Interviewer: The target is a bacterial bAvd-like domain-containing protein: MASPNQYPLYEHWYKTMNWLLDRCDRMPKHLRFTVSGRMVTMSTDIAELLLEAIYSRDKLPKLQAINLQLEKLRLYCRLCKDRNYFTLTQYEYISREINEAGKMCGGWMKNHSAE

The starting nanobody, numbered sequentially along its chain, is: QVQLQESGGGLVQPGGSLRLSCAASGSTFSDLYLGWYRQAPGKQRELVAAISTFGSTIYADSVKGRFTISRDNAKNTVYLQMNSLKPEDTAVYYCTAFDLESGKRYWGQGTQVTVSS

In silico complex, binder last:
């Protein structure tokens, strides 16, 4: 059984998740129980779903759940941009990382039965 | 499908530098998530560095600050610049690509790097 670091999407998300957690730590403290707390949860849920997909024979439900969580995270990232919790540069960076993760997830779904 | 050919390995003294190259063919290079792994004798293959389709990079802790991954989409090539080499870096280095369009992963045949006095 290959370790998680053998999966490009897992390694990519681990980096992205760390960036998001760092950004959330720097957001106004009153957001910890709302916006930033939700983003932390979604980010870590994706990491957990990736582990579940790696160790599951039927990976498709896990990969589909990751796609949904990525869409939700896009919503919160846009909200952070619109409220100036993210700079435009930060928003552009995280948007590219989320899109990359989505493309990798999509590619994995196309080829999951070959794994 | 995707073919990967590594080059640039060799024997180098501790503290020296090498630049590995990996030429890719058979797919749209800009769709490839690229990386370098290494395997020392008797050890598991381990991630060294990876680079996303838009240039975002990942490094193993053991090589941070010494190694640099880069990509040149015009030349269909990914590079690993290895500086301040140590005997512990001795391994076969493998180029890998994950094709975002097909979802398939490809490996090169590997190039030997030996760091010894």
């Amino acid at each position: 059984m290959a370790s998680p670091n053998q999966y490009p999407l897992y390694e990519h998300w681990y980096k992205t998740m760390n960036w998001l957690l760092d950004r959330c730590d720097r957001m106004p403290k009153h957001l910890r129980f709302t916006v930033s707390g939700r983003m932390v949860t979604m980010s870590t849920d994706i990491a957990e779903l990736l582990l579940e997909a790696i160790y599951s024979r039927d990976k498709l439900p896990k990969l589909q759940a990751i796609n949904l969580q990525l869409e939700k995270l896009r919503l919160y990232c846009r909200l952070c941009k619109d409220r100036n919790y993210f700079t435009l540069t930060q928003y552009e960076y995280i948007s590219r990382e989320i899109n990359e993760a989505g493309k990798m997830c999509g590619g994995w779904m196309k080829n999951h039965s070959a794994e | 499908q995707v073919q990967l050919q590594e080059s640039g390995g060799g024997l180098v003294q501790p503290g020296g530098s090498l630049r590995l190259s990996c030429a890719a063919s058979g797919s749209t290079f800009s769709d490839l998530y690229l990386g370098w792994y290494r395997q020392a004798p008797g050890k598991q293959r381990e991630l060294v560095a990876a680079i996303s389709t838009f240039g975002s990079t990942i490094y193993a802790d053991s090589v941070k600050g010494r190694f640099t991954i880069s990509r040149d989409n015009a030349k269909n090539t990914v590079y690993l610049q290895m500086n301040s080499l140590k005997p512990e870096d001795t391994a076969v280095y493998y180029c890998t690509a994950f094709d975002l369009e097909s979802g398939k992963r490809y490996w090169g045949q590997g190039t030997q790097v030996t760091v010894s006095s």

Designer: Every structure and binding outcome here is a prediction from a modeled interface, not a measurement.

Interviewer: The first design makes the substitution R105I in the binder's CDR3. How does it fare?

Designer: It outperforms the start in silico and becomes the working design. Arginine hydrogen-bonds to the backbone of target Q6 and rests against P8. Isoleucine gives up the bond but keeps the proline contact, which suggests that a nonpolar surface matters more here.

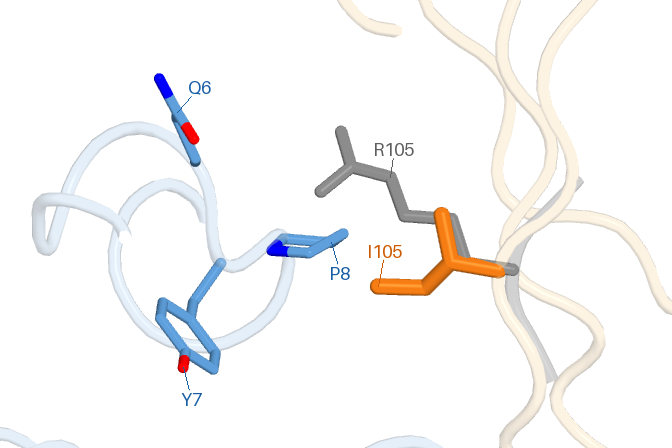
R105I beside target Q6, Y7 and P8, with the old side chain gray, the new one orange and target residues blue. In every panel, a dashed line is a polar contact in that particular model; only those that persist from model to model count as bonds in the text.

Interviewer: What about S52T, in CDR2?

Designer: The prediction is about level, so serine stays. Both small hydroxyl side chains sit against target E100, and threonine's extra methyl adds no new partner.

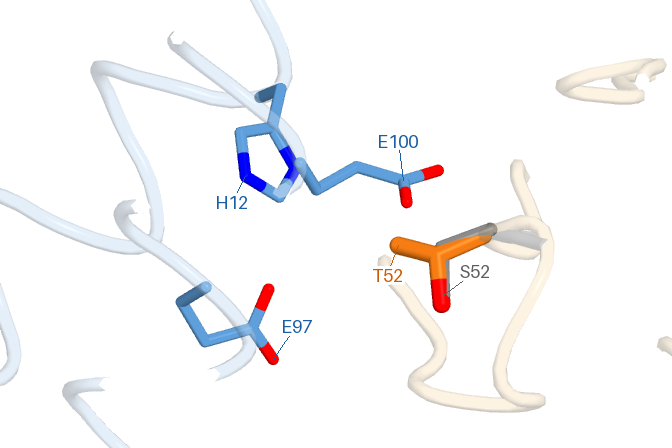
S52T with target H12, E97 and E100.

Interviewer: And S56K in CDR2 together with K104A in CDR3?

Designer: That design underperforms badly in silico, with no reliable bound arrangement. Binder S56 hydrogen-bonds to target K15 and E97, whereas binder K104 only grazes target N111. A lysine at 56 could break those bonds and repel K15, but the substitutions aren't tested separately.

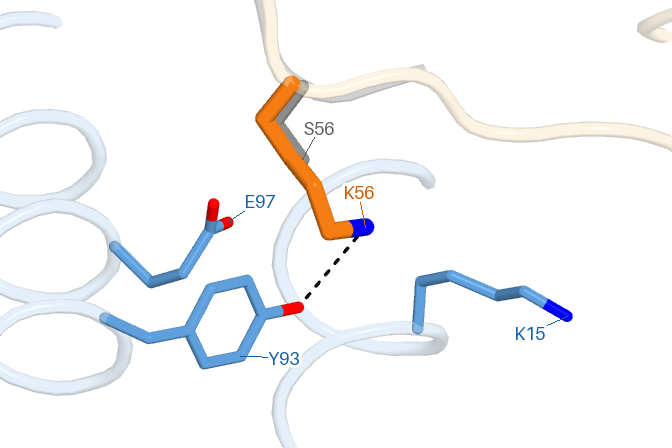
S56K with target K15, Y93 and E97.

Interviewer: What does E101D do in CDR3?

Designer: It is expected to make little difference, and glutamate is retained. Either acid forms a salt bridge and a backbone hydrogen bond with target K110, so the shorter reach seems tolerable.

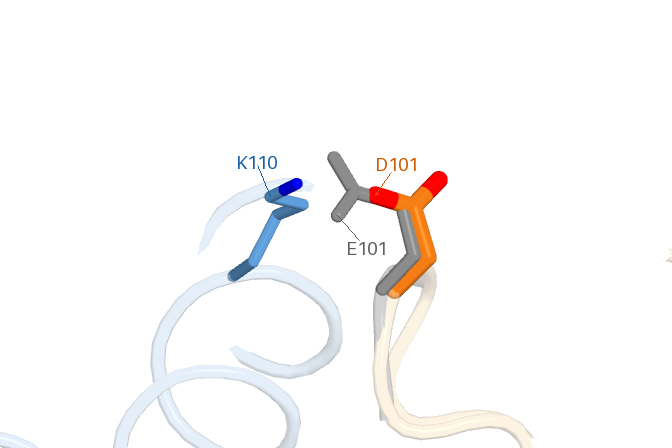
E101D next to target K110.

Interviewer: Back in CDR2, how does S52K do?

Designer: It is expected to hurt severely, and the model cannot place the binder with confidence. Lysine might seem a natural partner for target E100, but a site that accepts serine and threonine probably lacks room for so long a side chain.

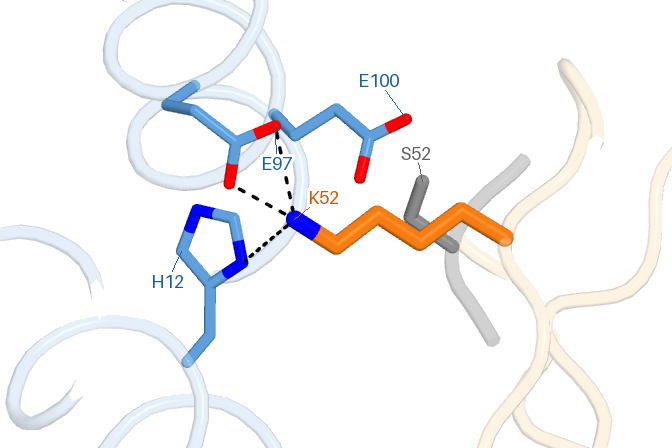
S52K near target H12, E97 and E100.

Interviewer: Suppose Y33R in CDR1 is combined with G103R in CDR3.

Designer: The pair underperforms by a wide margin in silico, leaving no trustworthy pose. Binder Y33 lies against target P8, H12, E100 and M104, while binder G103 brushes G107, W108 and N111. Losing the broad ring or crowding the glycine's position could each be responsible.

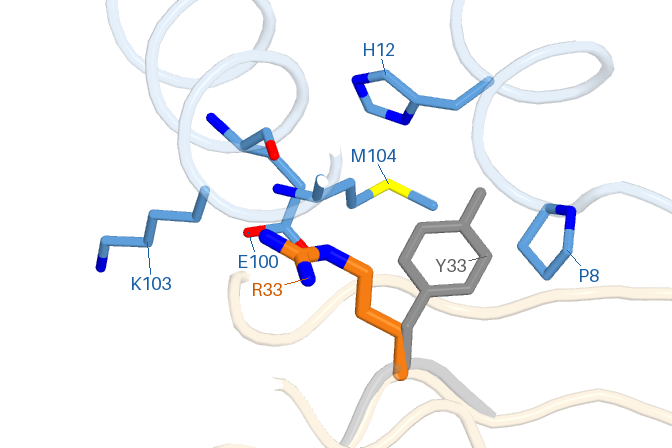
Y33R, laid onto the earlier design's pose, with target P8, H12, E100, K103 and M104.

Interviewer: What happens with F98Y in CDR3?

Designer: This outperforms the working design in silico and is carried forward. The ring still meets target P8 and M104, and tyrosine adds hydrogen bonding to the target backbone at M104 and W108. Its hydroxyl probably supplies a polar anchor without sacrificing nonpolar packing.

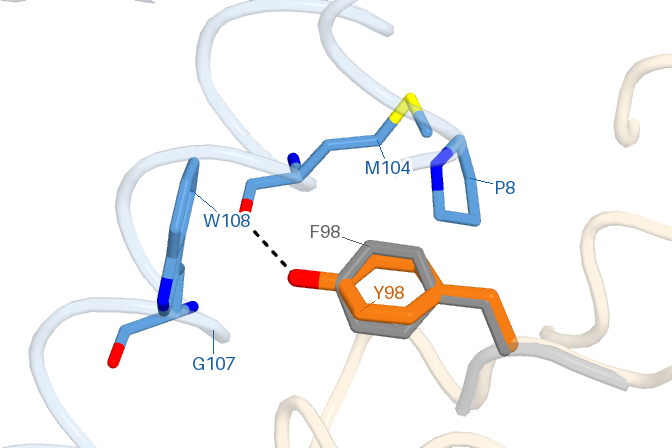
F98Y among target P8, M104, G107 and W108.

Interviewer: And S102T, in the same loop?

Designer: The computed result is essentially unchanged, so it isn't adopted. Serine skims target G107 and N111, and threonine extends that faint contact to K110. The position seems too peripheral for a methyl to matter.

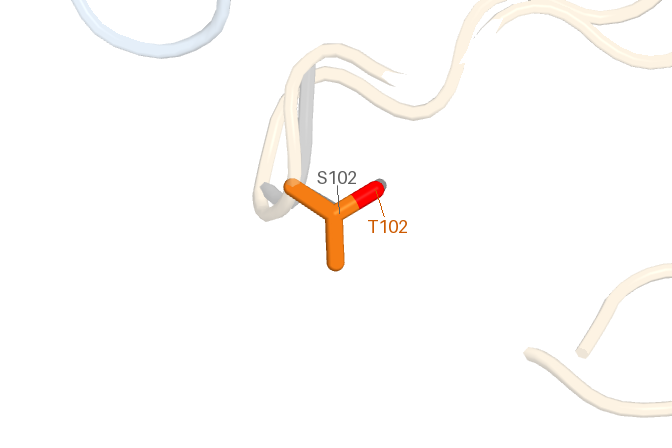
S102T, with no target residue close enough to be drawn.

Interviewer: How about T53V and F54W together in CDR2?

Designer: They are expected to hurt, and both are dropped. Valine keeps the backbone hydrogen bond to target E100 but loses threonine's side-chain bond and packing there. Tryptophan retains phenylalanine's contact with target R96 and E97, reaches Y93, and hydrogen-bonds to E100 instead of packing against it. The lost hydroxyl may outweigh those additions, though neither substitution is isolated.

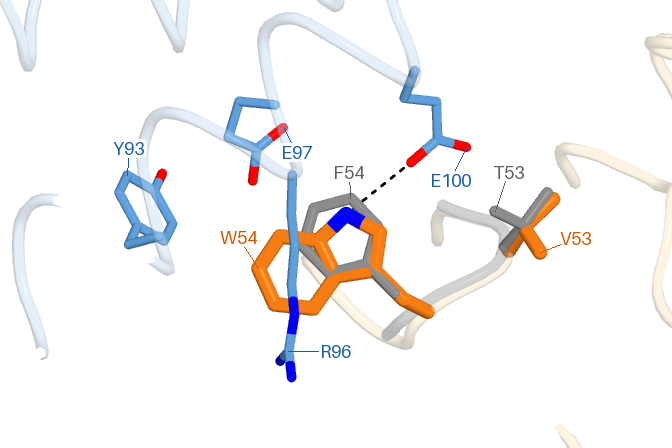
T53V and F54W with target Y93, R96, E97 and E100.

Interviewer: What comes of I58Q in CDR2 with L100K in CDR3?

Designer: In silico the design underperforms heavily, and its placement is uncertain. Binder I58 rests on target E11 and K15, and binder L100 on target K103 and M104. The new lysine would bring like charge near K103, a plausible cost, but glutamine's share is unknown.

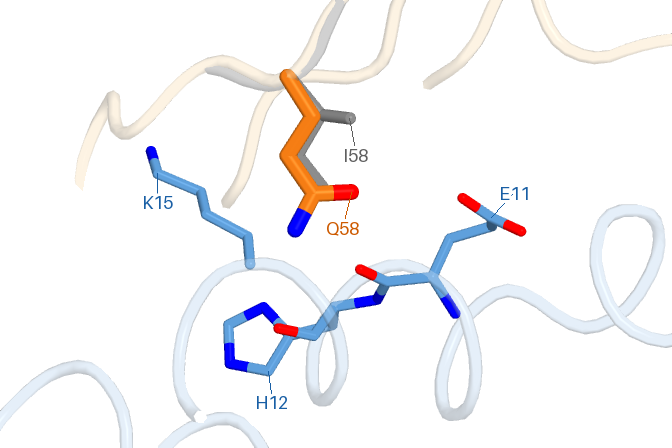
I58Q, overlaid on the earlier design's pose, with target E11, H12 and K15.

Interviewer: And L100Y alone?

Designer: It is expected to hurt a great deal. Tyrosine keeps leucine's contacts with target K103 and M104, and also packs against and hydrogen-bonds to target E100. Meanwhile, binder Y33 loses its packing and hydrogen bond with target H12. The larger ring may disturb its neighbor, so a local gain can cost contacts elsewhere.

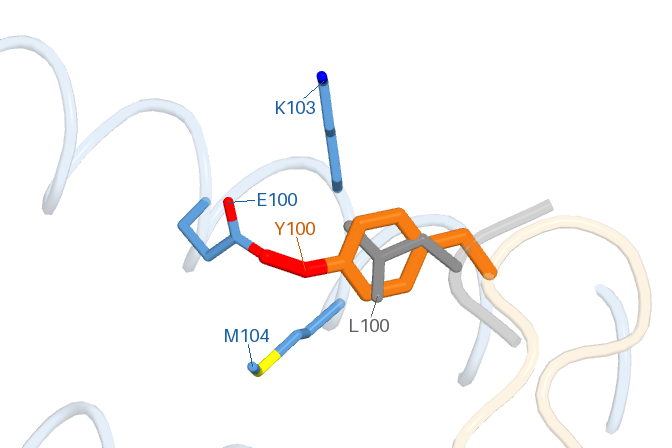
L100Y with target E100, K103 and M104.

Interviewer: What does I58N do?

Designer: It is expected to help, and it joins the working design. Asparagine keeps the contact with target K15 and trades isoleucine's packing on E11 for a hydrogen bond to that residue's backbone. Binder framework residue R45 also gains a backbone hydrogen bond to target N5. A short amide may suit these charged surroundings better than a hydrocarbon does.

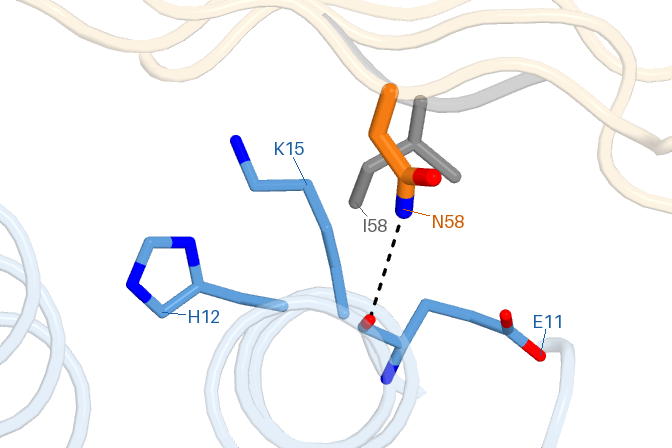
I58N beside target E11, H12 and K15.

Interviewer: How does L100D fare in CDR3?

Designer: It underperforms sharply in silico, with no dependable pose. Aspartate could in principle pair with target K103, but it removes leucine's nonpolar cover for M104 and puts an acid near target E100. Taken with the tyrosine result, this suggests that both size and hydrophobicity matter here.

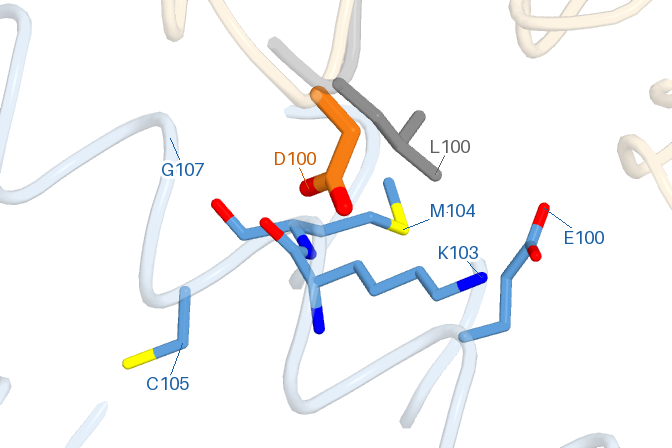
L100D, placed on the earlier design's pose, with target E100, K103, M104, C105 and G107.

Interviewer: What about G103V in that loop?

Designer: Valine is expected to hurt greatly, and no convincing complex emerges. Glycine makes only glancing contact with target G107, W108 and N111, but there may be no space for a side chain, or the loop may need glycine's backbone flexibility.

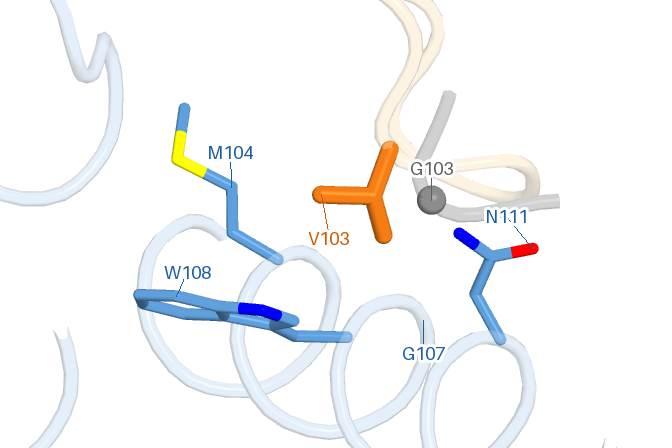
G103V with target M104, G107, W108 and N111.

Interviewer: And G103L?

Designer: It too underperforms drastically in silico, without a credible pose. Leucine branches farther from the backbone than valine, so the difficulty seems to go beyond valine's particular shape. Glycine stays.

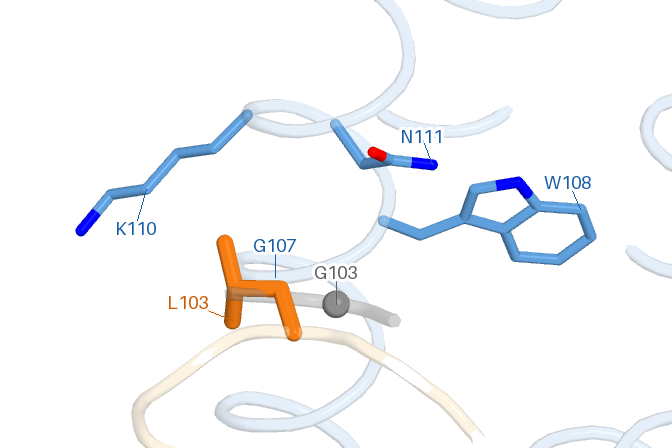
G103L with target G107, W108, K110 and N111.

Interviewer: What is the outcome of F54D in CDR2?

Designer: It underperforms the working design in silico. Aspartate forms a salt bridge with target R96 but sits close to the like charge of E97, and the ring's packing across R96, E97 and E100 disappears. An aromatic face seems to suit this mixed-charge patch better than an acid.

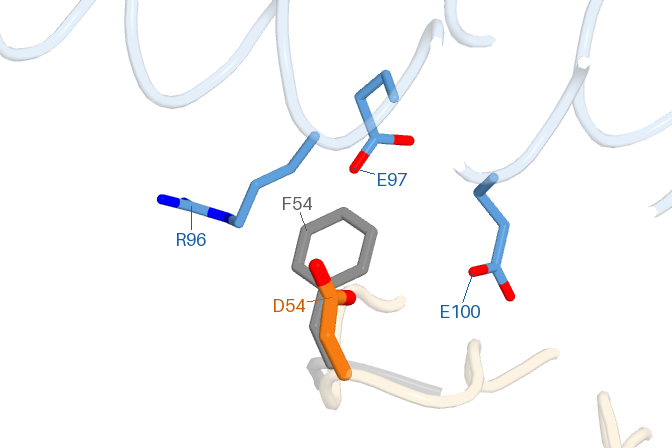
F54D near target R96, E97 and E100.

Interviewer: And Y33K in CDR1 paired with F54T?

Designer: The combination is expected to hurt substantially, and the model settles on no reliable arrangement. It removes the ring that covers target P8, H12, E100 and M104, its hydrogen bond to H12, and the ring spanning R96, E97 and E100. Lost aromatic packing is a likely cause, but it can't be divided between the substitutions.

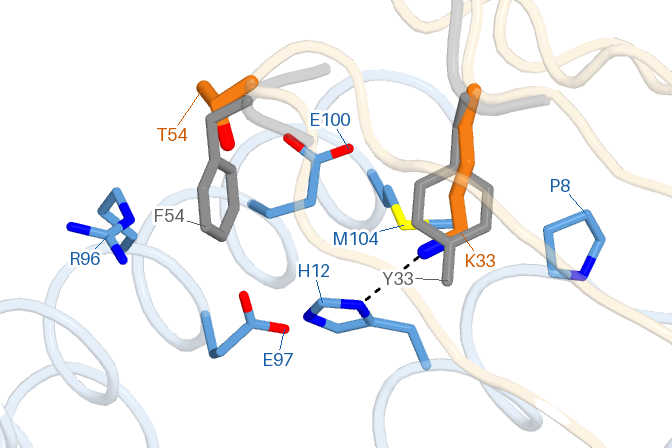
Y33K and F54T with target P8, H12, R96, E97, E100 and M104.

Interviewer: What about S52T in CDR2 with I105F in CDR3?

Designer: Together they outperform the working design in silico, and both are kept. Binder T52 still meets target E100 and binder F105 still meets P8, while binder Y33 loses its hydrogen bond to H12, so the contacts don't explain the gain. S52T was neutral earlier, which hints at phenylalanine fitting against the proline, but that comparison used a different background.

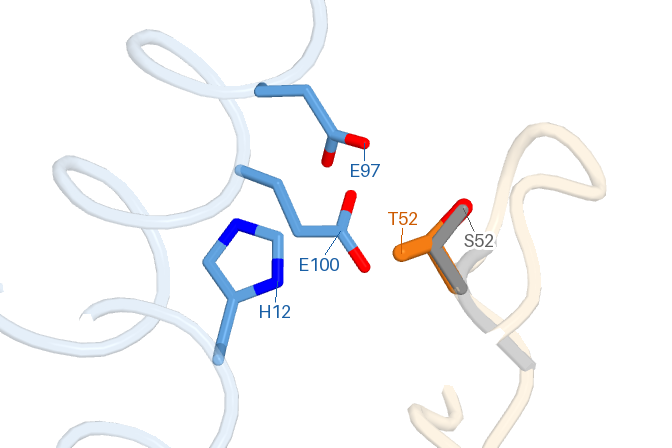
S52T alongside target H12, E97 and E100.

Interviewer: Which design is best overall?

Designer: That last one, which far outperforms the start in silico and has a confidently modeled interface. It carries S52T, I58N, F98Y and R105F, and its sequence is: QVQLQESGGGLVQPGGSLRLSCAASGSTFSDLYLGWYRQAPGKQRELVAAITTFGSTNYADSVKGRFTISRDNAKNTVYLQMNSLKPEDTAVYYCTAYDLESGKFYWGQGTQVTVSS

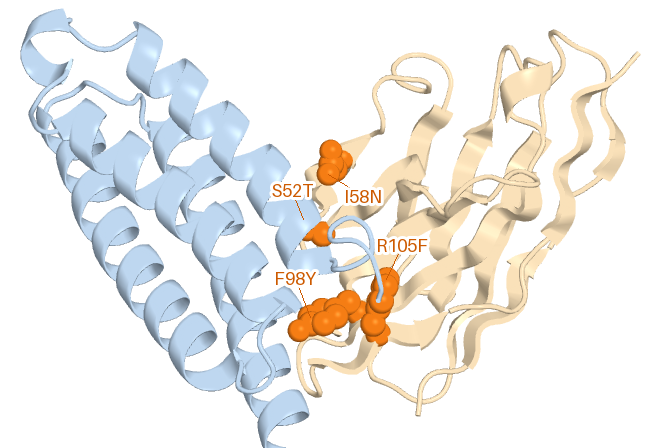
The whole final complex, with the target pale blue, the binder pale orange and side chains that differ from the start as orange spheres.

Interviewer: So what does this target want from a binder?

Designer: The predictions favor nonpolar cover for target P8 and M104. Binder Y33 and Y98 touch both, with Y98 also bonding to the target backbone. A hydrophobic residue at binder 105 rests on P8, and a leucine at binder 100 fits against K103 and M104.

Along the charged surface, they favor mostly small, neutral, polar CDR2 residues: serine or threonine at 52 and threonine at 53 against target E100, S56 bonding to K15 and E97, and N58 against K15, although its bond to E11 is absent from the final model. Binder F54 lays a ring across R96, E97 and E100, and an acid at binder 101 pairs with K110. Framework residues Y37 and L47 add contact with target N5, Q6 and E11.

The predictions argue against lysine at binder 52, aspartate at 54, tyrosine or aspartate at 100, and bulk in place of G103. Replacing Y33 or S56 with a basic residue also looks risky, though that evidence comes only from paired substitutions.